The binder covers a largely helical surface of a bacterial Roadblock/LAMTOR2 domain-containing protein. A phenylalanine and several leucines give this surface a hydrophobic centre, bordered by charged and polar side chains and a neighbouring loop.

The target sequence is: MLPEALLDRIFQLSPRVRYAAVRVGTQLWVRQREGIANASAAETDRFEELLVNPALLTLVTQRGAIDCGGARCLLVRYGQCFQFVRAWADGHVSVALDPAADVIGLAGQLDGLLEGMAS

The starting design is a minibinder of 92 residues: SSERMEQLKDLAASAGMAYALMVYDLTDEQMAKVEIEVEANDEEETMDLTITVPESAVAKLSEEEQEELLDVIIKLFKSKGVDVTIEVVFKN

Computed backbone of the complex, before any changes:
């Protein structure tokens, strides 16, 4: 319902946001910051957001439910970026951050943004 | 090369598991019963991916959505020069 508006707000959090995606079911909204030379291919983005990230969230959610108070988010360090992933609505939000970013601070801002929209 | 194809086989196996987790609402017991098999033909650059799920698994995606996800895997491997055939099998 609000995927494009959510993307706008995510990109407004920091110039270090390189890419963001919103997934609802199998529907996917993707945005990359202009001027970034290493744009990923559409096939890779779809594989990442429709298969990889949902599988990772499923596993950590199940693990967290045992005795960790659930799962909040994932932070993955890839060679070229940090990637934040969090369940949201009937899907998830994924955000790629420049490695120079204040990743922990931005993760907190992303949590607050996504929690505020839920409440 | 052999190393490239082995890495792609591992990727295909991971894709198969991800498919099962995305498509089916699996309990912990059902998840442990998922089996993924990949058979590769290095000369032809093809792979057969078999995803076995328990018959009791309940899909949380429509047949159309399931086909969309299979196509995602096929197109990813096509972009890497490999033709993948995918079969989903249900077992007791």
């Amino acid at each position: 319902m609000l995927p494009e508006a959510l993307l706008d707000r995510i990109f407004q959090l920091s110039p270090r946001v390189r890419y963001a995606a919103v997934r609802v079911g199998t529907q996917l909204w993707v945005r990359q910051r202009e001027g970034i030379a290493n744009a990923s291919a559409a096939e890779t983005d779809r594989f990442e957001e429709l298969l990889v990230n949902p599988a990772l969230l499923t596993l950590v959610t199940q693990r967290g439910a045992i005795d960790c108070g659930g799962a909040r988010c994932l932070l993955v360090r890839y060679g070229q970026c940090f990637q934040f992933v969090r369940a949201w609505a009937d899907g998830h939000v994924s955000v790629a951050l420049d490695p120079a970013a204040d990743v922990i601070g931005l993760a907190g801002q992303l949590d607050g943004l996504l929690e505020g929209m839920a409440s | 090369s052999s190393e490239r194809m082995e890495q792609l086989k591992d990727l295909a196996a991971s894709a198969g598991m991800a498919y099962a987790l995305m498509v089916y609402d699996l309990t912990d017991e059902q998840m442990a019963k998922v089996e993924i098999e990949v058979e590769a033909n290095d000369e032809e650059e093809t792979m057969d991916l078999t995803i076995t799920v328990p018959e009791s698994a309940v899909a949380k995606l429509s047949e159309e959505e399931q086909e969309e996800l299979l196509d995602v895997i096929i197109k990813l491997f096509k972009s890497k020069g490999v033709d993948v055939t995918i079969e989903v099998v249900f077992k007791n």

All structures here are computed rather than measured, so every effect on binding is a prediction.

Two binder helices form the starting interface. From helix 1, L11 and A15 rest against target F47, A18 against target L51, L21 against target A55 and L59, and M22 against target R23 and P54. On helix 2, E65 touches target T26 and E68 forms a hydrogen bond to it, while binder L69, V72, I73 and L76 together cover target R46, F47, L50 and L51. All edits are made in the binder, and each variant is built from and compared with the reference, the best design up to that point.

## Variant 1: L11→P/Y19→E

L11→P/Y19→E is predicted to be severely damaging. In the reference, binder L11 lies against target F47 and binder Y19 grazes target L51, but the variant has no reliably modelled position on the target. Proline lacks the backbone hydrogen that helical bonding needs and may distort helix 1 here, although the new charge near target L51 could also contribute.

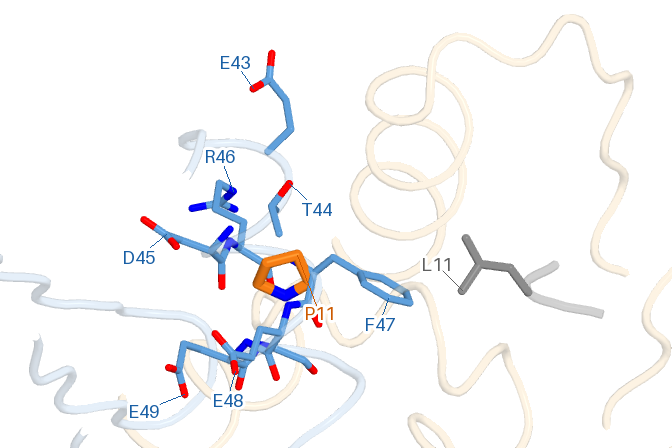
L11→P, with the variant overlaid on the reference, showing the old side chain in gray, the new one in orange and target residues E43 to L50 in blue. These views use one predicted model apiece and draw its polar contacts as dashes; some don't hold up in repeat predictions, and the text doesn't count them.

## Variant 2: D28→N/L69→F

The pair D28→N/L69→F is predicted to diminish binding. Binder position 28 remains only marginally in touch with target Q62. Binder F69 keeps the leucine's contacts with target L50 and L51 and also reaches target T26, which loses its hydrogen bond to binder E68. The larger ring may crowd this edge of the site.

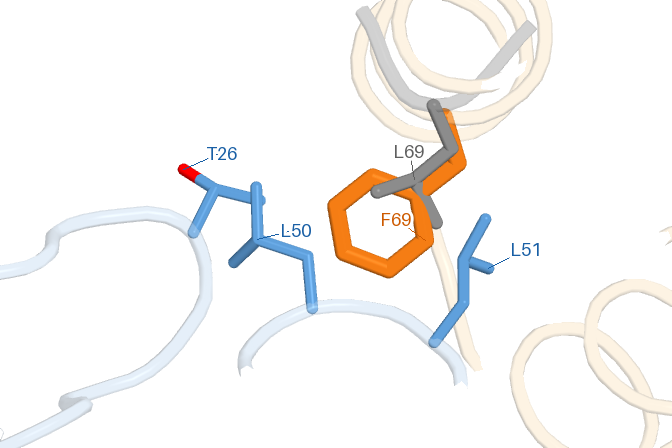
L69→F beside target T26, L50 and L51.

## Variant 3: I73→R/L76→H

A strongly deleterious effect is predicted for I73→R/L76→H. Binder I73 and L76 originally cover target L51 and F47, respectively, and no dependable complex emerges once they are replaced. A likely explanation is that charged or polar groups give up water on this hydrophobic patch without finding partners in return.

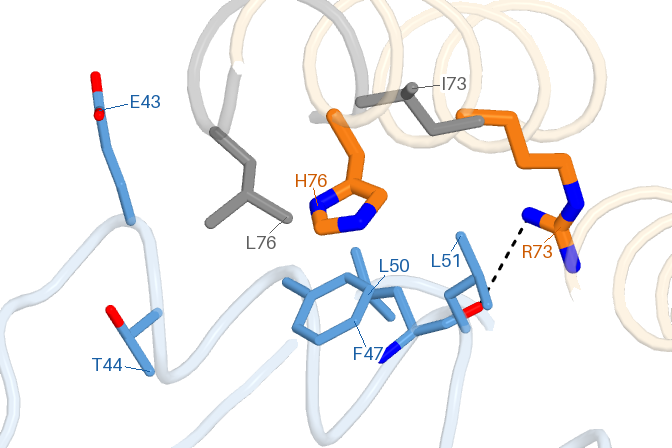
I73→R/L76→H with target E43, T44, F47, L50 and L51.

## Variant 4: L69→W/V72→Y

L69→W/V72→Y is predicted to diminish binding sharply. In the reference, binder L69 meets target L50 and L51, while binder V72 sits among target R46, F47 and L51. The variant's placement is uncertain, but two large aromatic groups one turn apart may simply be too bulky for helix 2 to settle on this surface.

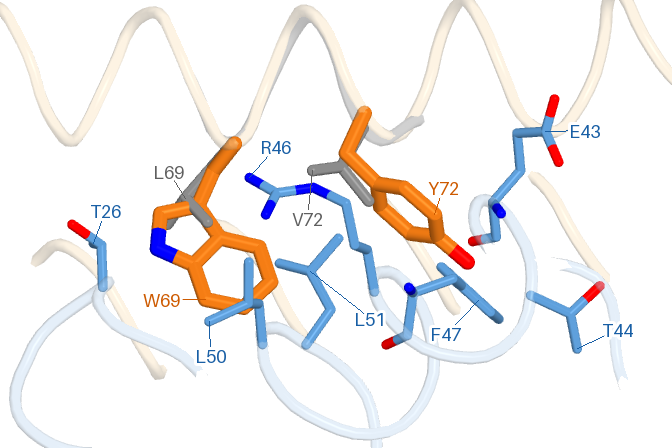
L69→W/V72→Y, superimposed on the reference, near target R46, F47, L50 and L51.

## Variant 5: E65→Y/L69→F

Combining E65→Y/L69→F is predicted to be highly damaging. Binder E65 ordinarily touches target T26, next to where binder L69 meets target L50 and L51, and the new contacts cannot be assigned. The loss exceeds that of the earlier variant containing F69, which suggests that the partner edit matters, perhaps because a second ring adds crowding near the target loop.

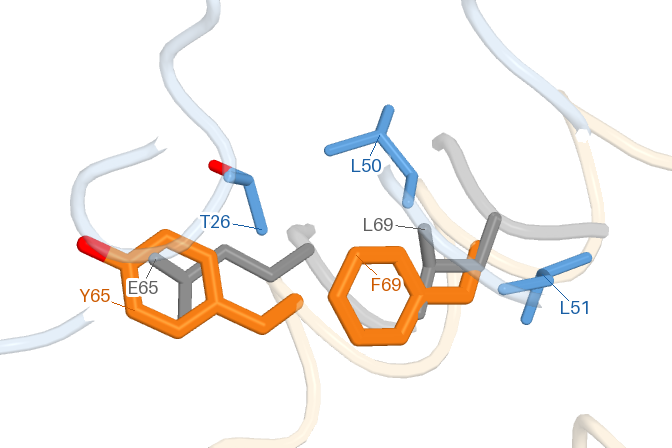
E65→Y/L69→F alongside target T26, L50 and L51.

## Variant 6: A18→V/Y19→T

For A18→V/Y19→T, the prediction is greatly diminished binding. Binder A18 lies against target L51 in the reference, with binder Y19 just brushing it, whereas the variant finds no convincing fit. Valine and threonine both branch close to the backbone and favour helices less than alanine does, so together they may unsettle helix 1.

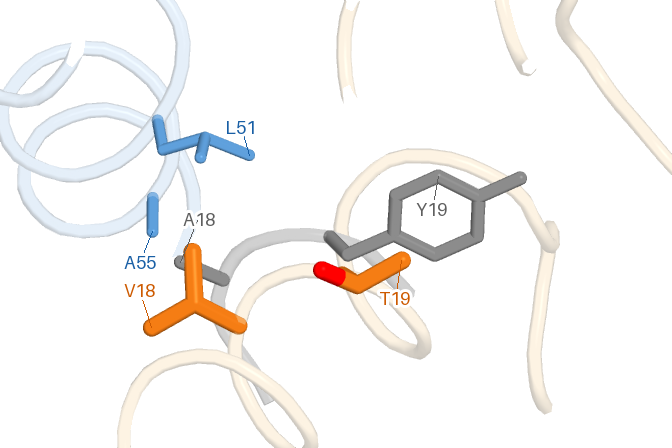
A18→V/Y19→T next to target L51 and A55.

## Variant 7: A15→R/L76→D

A15→R/L76→D is predicted to be very deleterious. Binder A15 and L76 approach target F47 from different helices, and with both replaced the bound arrangement is unresolved. Surrounding the phenyl ring with charges probably removes its hydrophobic cover, although the share of each edit is unknown.

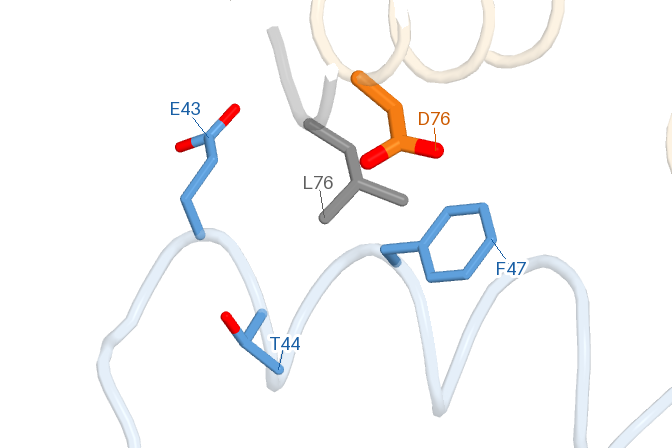
L76→D with target E43, T44 and F47.

## Variant 8: M31→S/L69→E

Binding is predicted to diminish steeply with M31→S/L69→E. Binder M31, in a loop, only skims target T58, L59 and Q62, while binder L69 sits directly on target L50 and L51. The variant yields no trustworthy contacts, but a carboxylate facing two leucines is a plausible source of the loss.

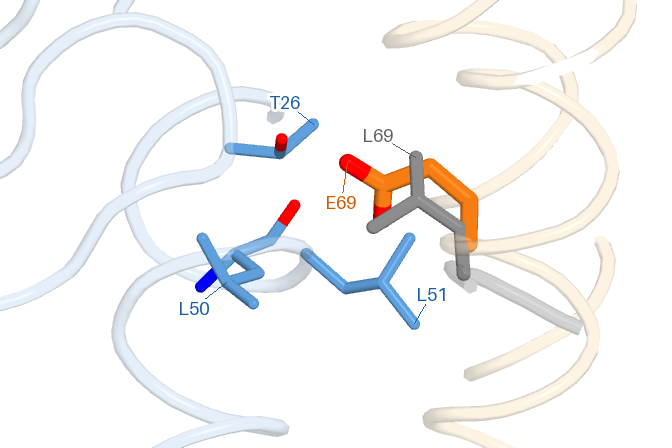
L69→E near target T26, L50 and L51.

## Variant 9: L21→P/L69→A

The edits L21→P/L69→A are predicted to be heavily damaging. They remove one binder leucine from target A55 and L59 and another from target L50 and L51, and the binder can no longer be placed with confidence. Lost hydrophobic surface on both helices may be responsible, possibly compounded by a proline distorting helix 1.

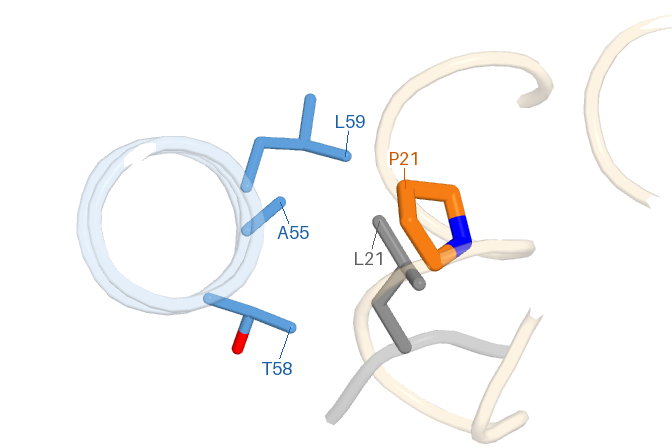
L21→P beside target A55, T58 and L59.

## Variant 10: M22→Y/E68→Y

M22→Y/E68→Y is predicted to be deleterious. Binder Y22 stays against target P54 and now forms a hydrogen bond to target R23, while binder Y68 trades the glutamate's hydrogen bond for packing against target T26 and L50. Binder Y19 and S79 gain contacts with target L51 and E43, respectively, but binder L21 leaves target A55. The added contacts apparently fail to repay what the two rings disturb.

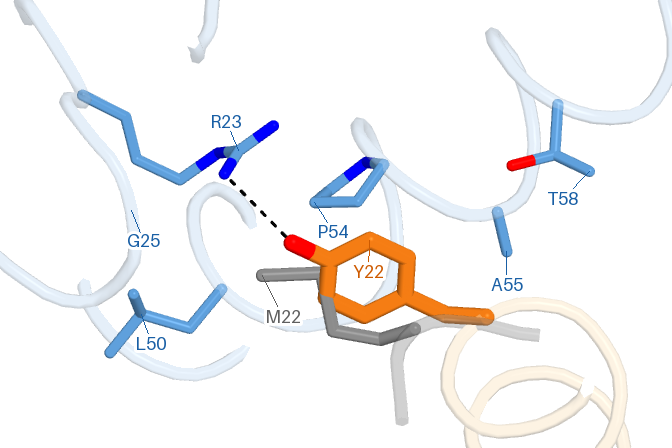
M22→Y among target residues including R23, P54 and A55.

## Variant 11: A18→G/E65→V

A damaging effect is predicted for A18→G/E65→V. Without the methyl group that rested on target L51, binder G18 makes only glancing contact with target L51 and A55. Binder V65 still touches target T26, but the hydrogen bond from binder E68 disappears. Thinner packing and the flexibility of glycine could both play a part.

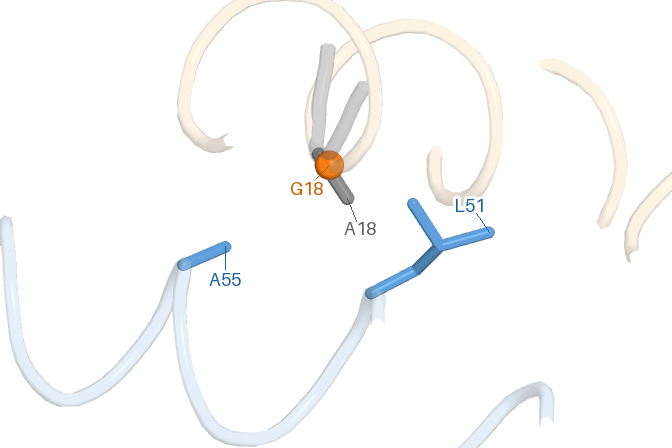
A18→G opposite target L51 and A55.

## Variant 12: L11→E/L76→V

L11→E/L76→V is predicted to be neutral, and the starting design remains the reference. Binder E11 has no persistent contact in place of the leucine's with target F47, whereas binder V76 still reaches that ring. This suggests that the contact from position 11 is dispensable and that position 76 accepts a smaller hydrophobic side chain.

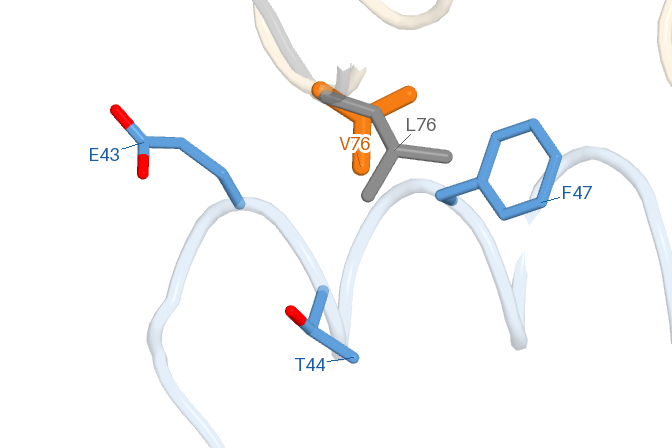
L76→V with target E43, T44 and F47.

## Variant 13: A18→M/L69→Q

Together, A18→M/L69→Q are predicted to diminish binding. Binder M18 extends beyond target L51 to touch target F47, V52 and A55 as well. Binder Q69, however, replaces the leucine's packing against target L50 and L51 with a hydrogen bond to the backbone of L50. That bond may be poor compensation for hydrophobic cover, or the methionine may be too large for its space.

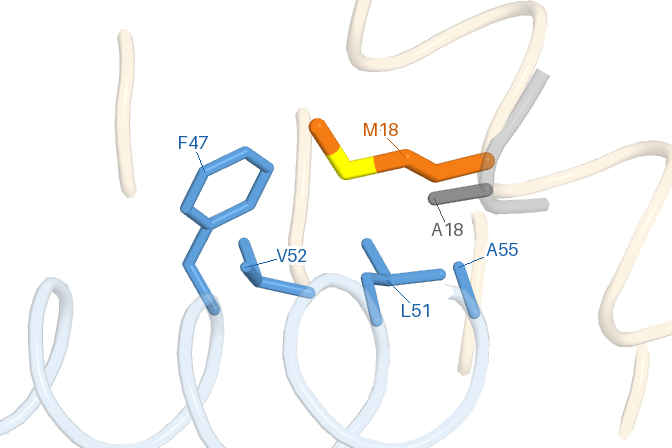
A18→M among target F47, L51, V52 and A55.

## Variant 14: M22→L/E29→G

M22→L/E29→G is predicted to be beneficial, and both edits pass into the new reference. Where binder M22 touched target R23 and P54, L22 lies against target L51 and P54. Binder L21 gains target T58 and binder S79 gains target E43, while binder A18 loses target L51. The compact leucine plausibly suits the hydrophobic centre better. Binder position 29 makes no lasting contact before or after, but an effect of glycine on its loop cannot be excluded.

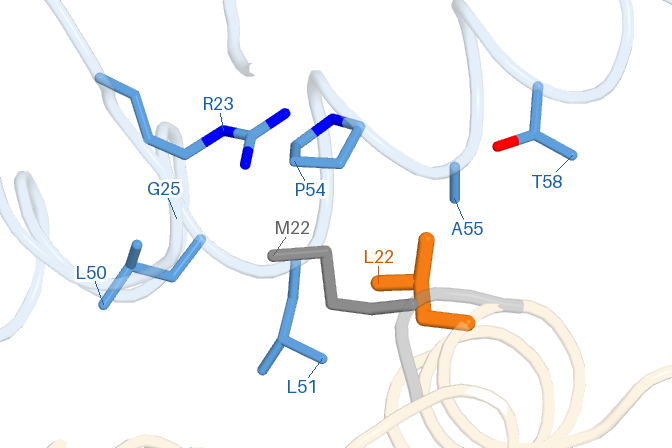
M22→L with surrounding target residues, including R23, L51, P54 and T58.

## Variant 15: L22→F/L69→A

L22→F/L69→A is predicted to be strongly deleterious. Binder F22 keeps target P54 but exchanges target L51 for R23 and L50, and binder A69 scarcely reaches target L51. Binder L21 also loses target T58. Binder A18 regains target L51, binder M31 meets target L59, and the backbone of binder L26 forms a hydrogen bond to target Q62, yet these gains seem insufficient to offset withdrawing two leucines from target L51.

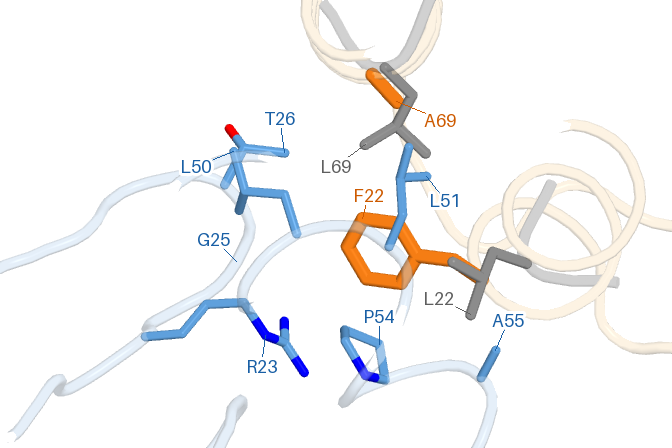
L22→F/L69→A near target R23, L50, L51 and P54.

## Variant 16: L21→Y/V72→P

With L21→Y/V72→P, binding is predicted to diminish. Binder Y21 retains target T58 and L59 and forms a hydrogen bond to target Q62, but leaves target A55, which binder L22 now touches. Binder P72 keeps target R46 and L51 and swaps target F47 for L50, which binder L69 loses. Helical strain from proline or a poorer fit of tyrosine could account for the result.

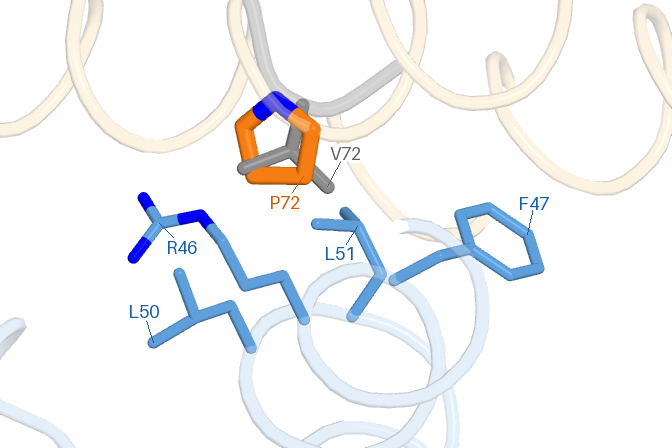
V72→P facing target R46, F47, L50 and L51.

## Variant 17: D10→P/V72→A

D10→P/V72→A is predicted to boost binding, so this variant becomes the reference. Binder A72 touches only target R46, giving up the valine's contacts with target F47 and L51, and binder I73 now reaches F47. Binder E68 loses its hydrogen bond to target T26, and binder L69 loses target L50. A smaller side chain may let helix 2 settle differently, but the contacts do not clearly explain the gain. Binder position 10 has no stable target contact in either form, although its proline could act indirectly.

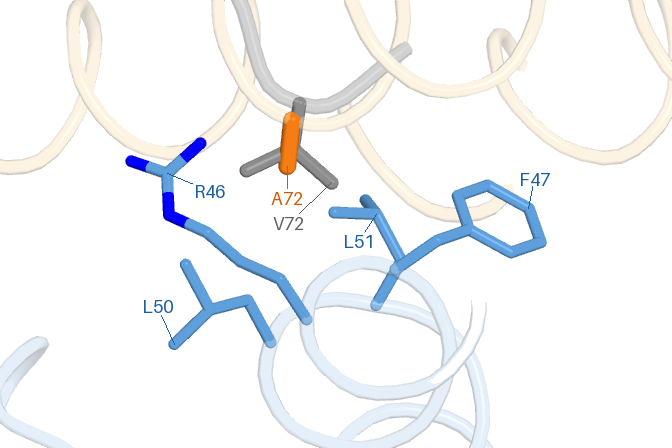
V72→A facing target R46, F47, L50 and L51.

## Variant 18: E68→M/D71→P

E68→M/D71→P is predicted to be severely damaging. In the reference, binder E68 touches target T26 and forms a salt bridge with target R46. Binder M68 contacts target T26 and L50 but cannot pair with the arginine, which also loses its contact with binder A72. New contacts from binder E64 to target T26 and from binder L69 to target L50 do not compensate. The missing charge pair is a likely cause, and binder P71, which like the aspartate stays clear of the target, may also bend helix 2.

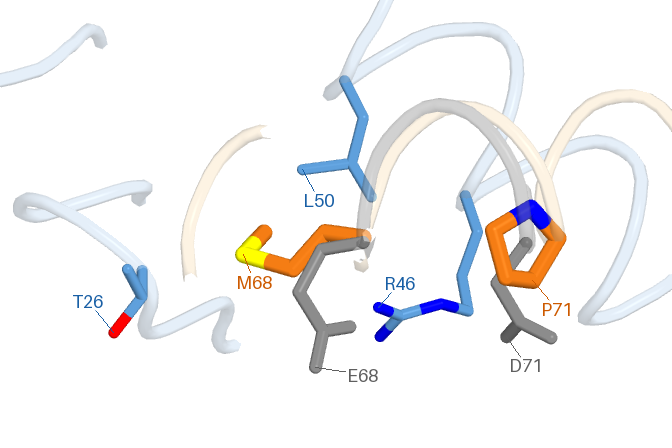
E68→M/D71→P with target T26, R46 and L50.

## The resulting design and the target's preferences

The best design is variant 17, which carries D10→P/M22→L/E29→G/V72→A. Relative to the start, this set of edits is predicted to be highly advantageous, and its interface is modelled with confidence.

Its sequence is: SSERMEQLKPLAASAGMAYALLVYDLTDGQMAKVEIEVEANDEEETMDLTITVPESAVAKLSEEEQEELLDAIIKLFKSKGVDVTIEVVFKN

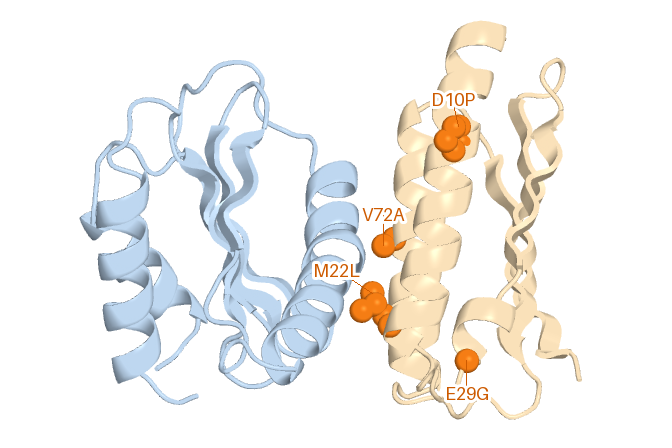
The whole final complex, with the target in pale blue, the binder in pale orange and the side chains that differ from the start as orange spheres.

The predictions favour a binder that covers target F47 and L51 with aliphatic side chains of moderate size. Binder L22, L69 and I73 surround target L51, binder A15, I73 and L76 meet target F47, and binder L21 extends the cover to target A55, T58 and L59. Leucine appears preferable at binder positions 21, 22 and 69, and alanine at 15, 18 and 72. Position 76 also tolerates valine, and the contact from position 11 seems optional. At the polar rim, the favoured arrangement has binder E68 paired with target R46, binder E65 beside target T26 and binder S79 against target E43.

The predictions disfavour charges over the hydrophobic centre and aromatic replacements at binder positions 21, 22, 65, 68, 69 and 72, even where these add contacts. Every variant that replaces binder L69 fares worse. Proline accompanies losses at binder positions 11, 21, 71 and 72, but is accommodated at position 10, outside the interface. Because all edits come in pairs, these single-position preferences remain inferences. Taken together, they favour two intact helices presenting a compact hydrophobic face, with an acidic side chain at its edge for target R46.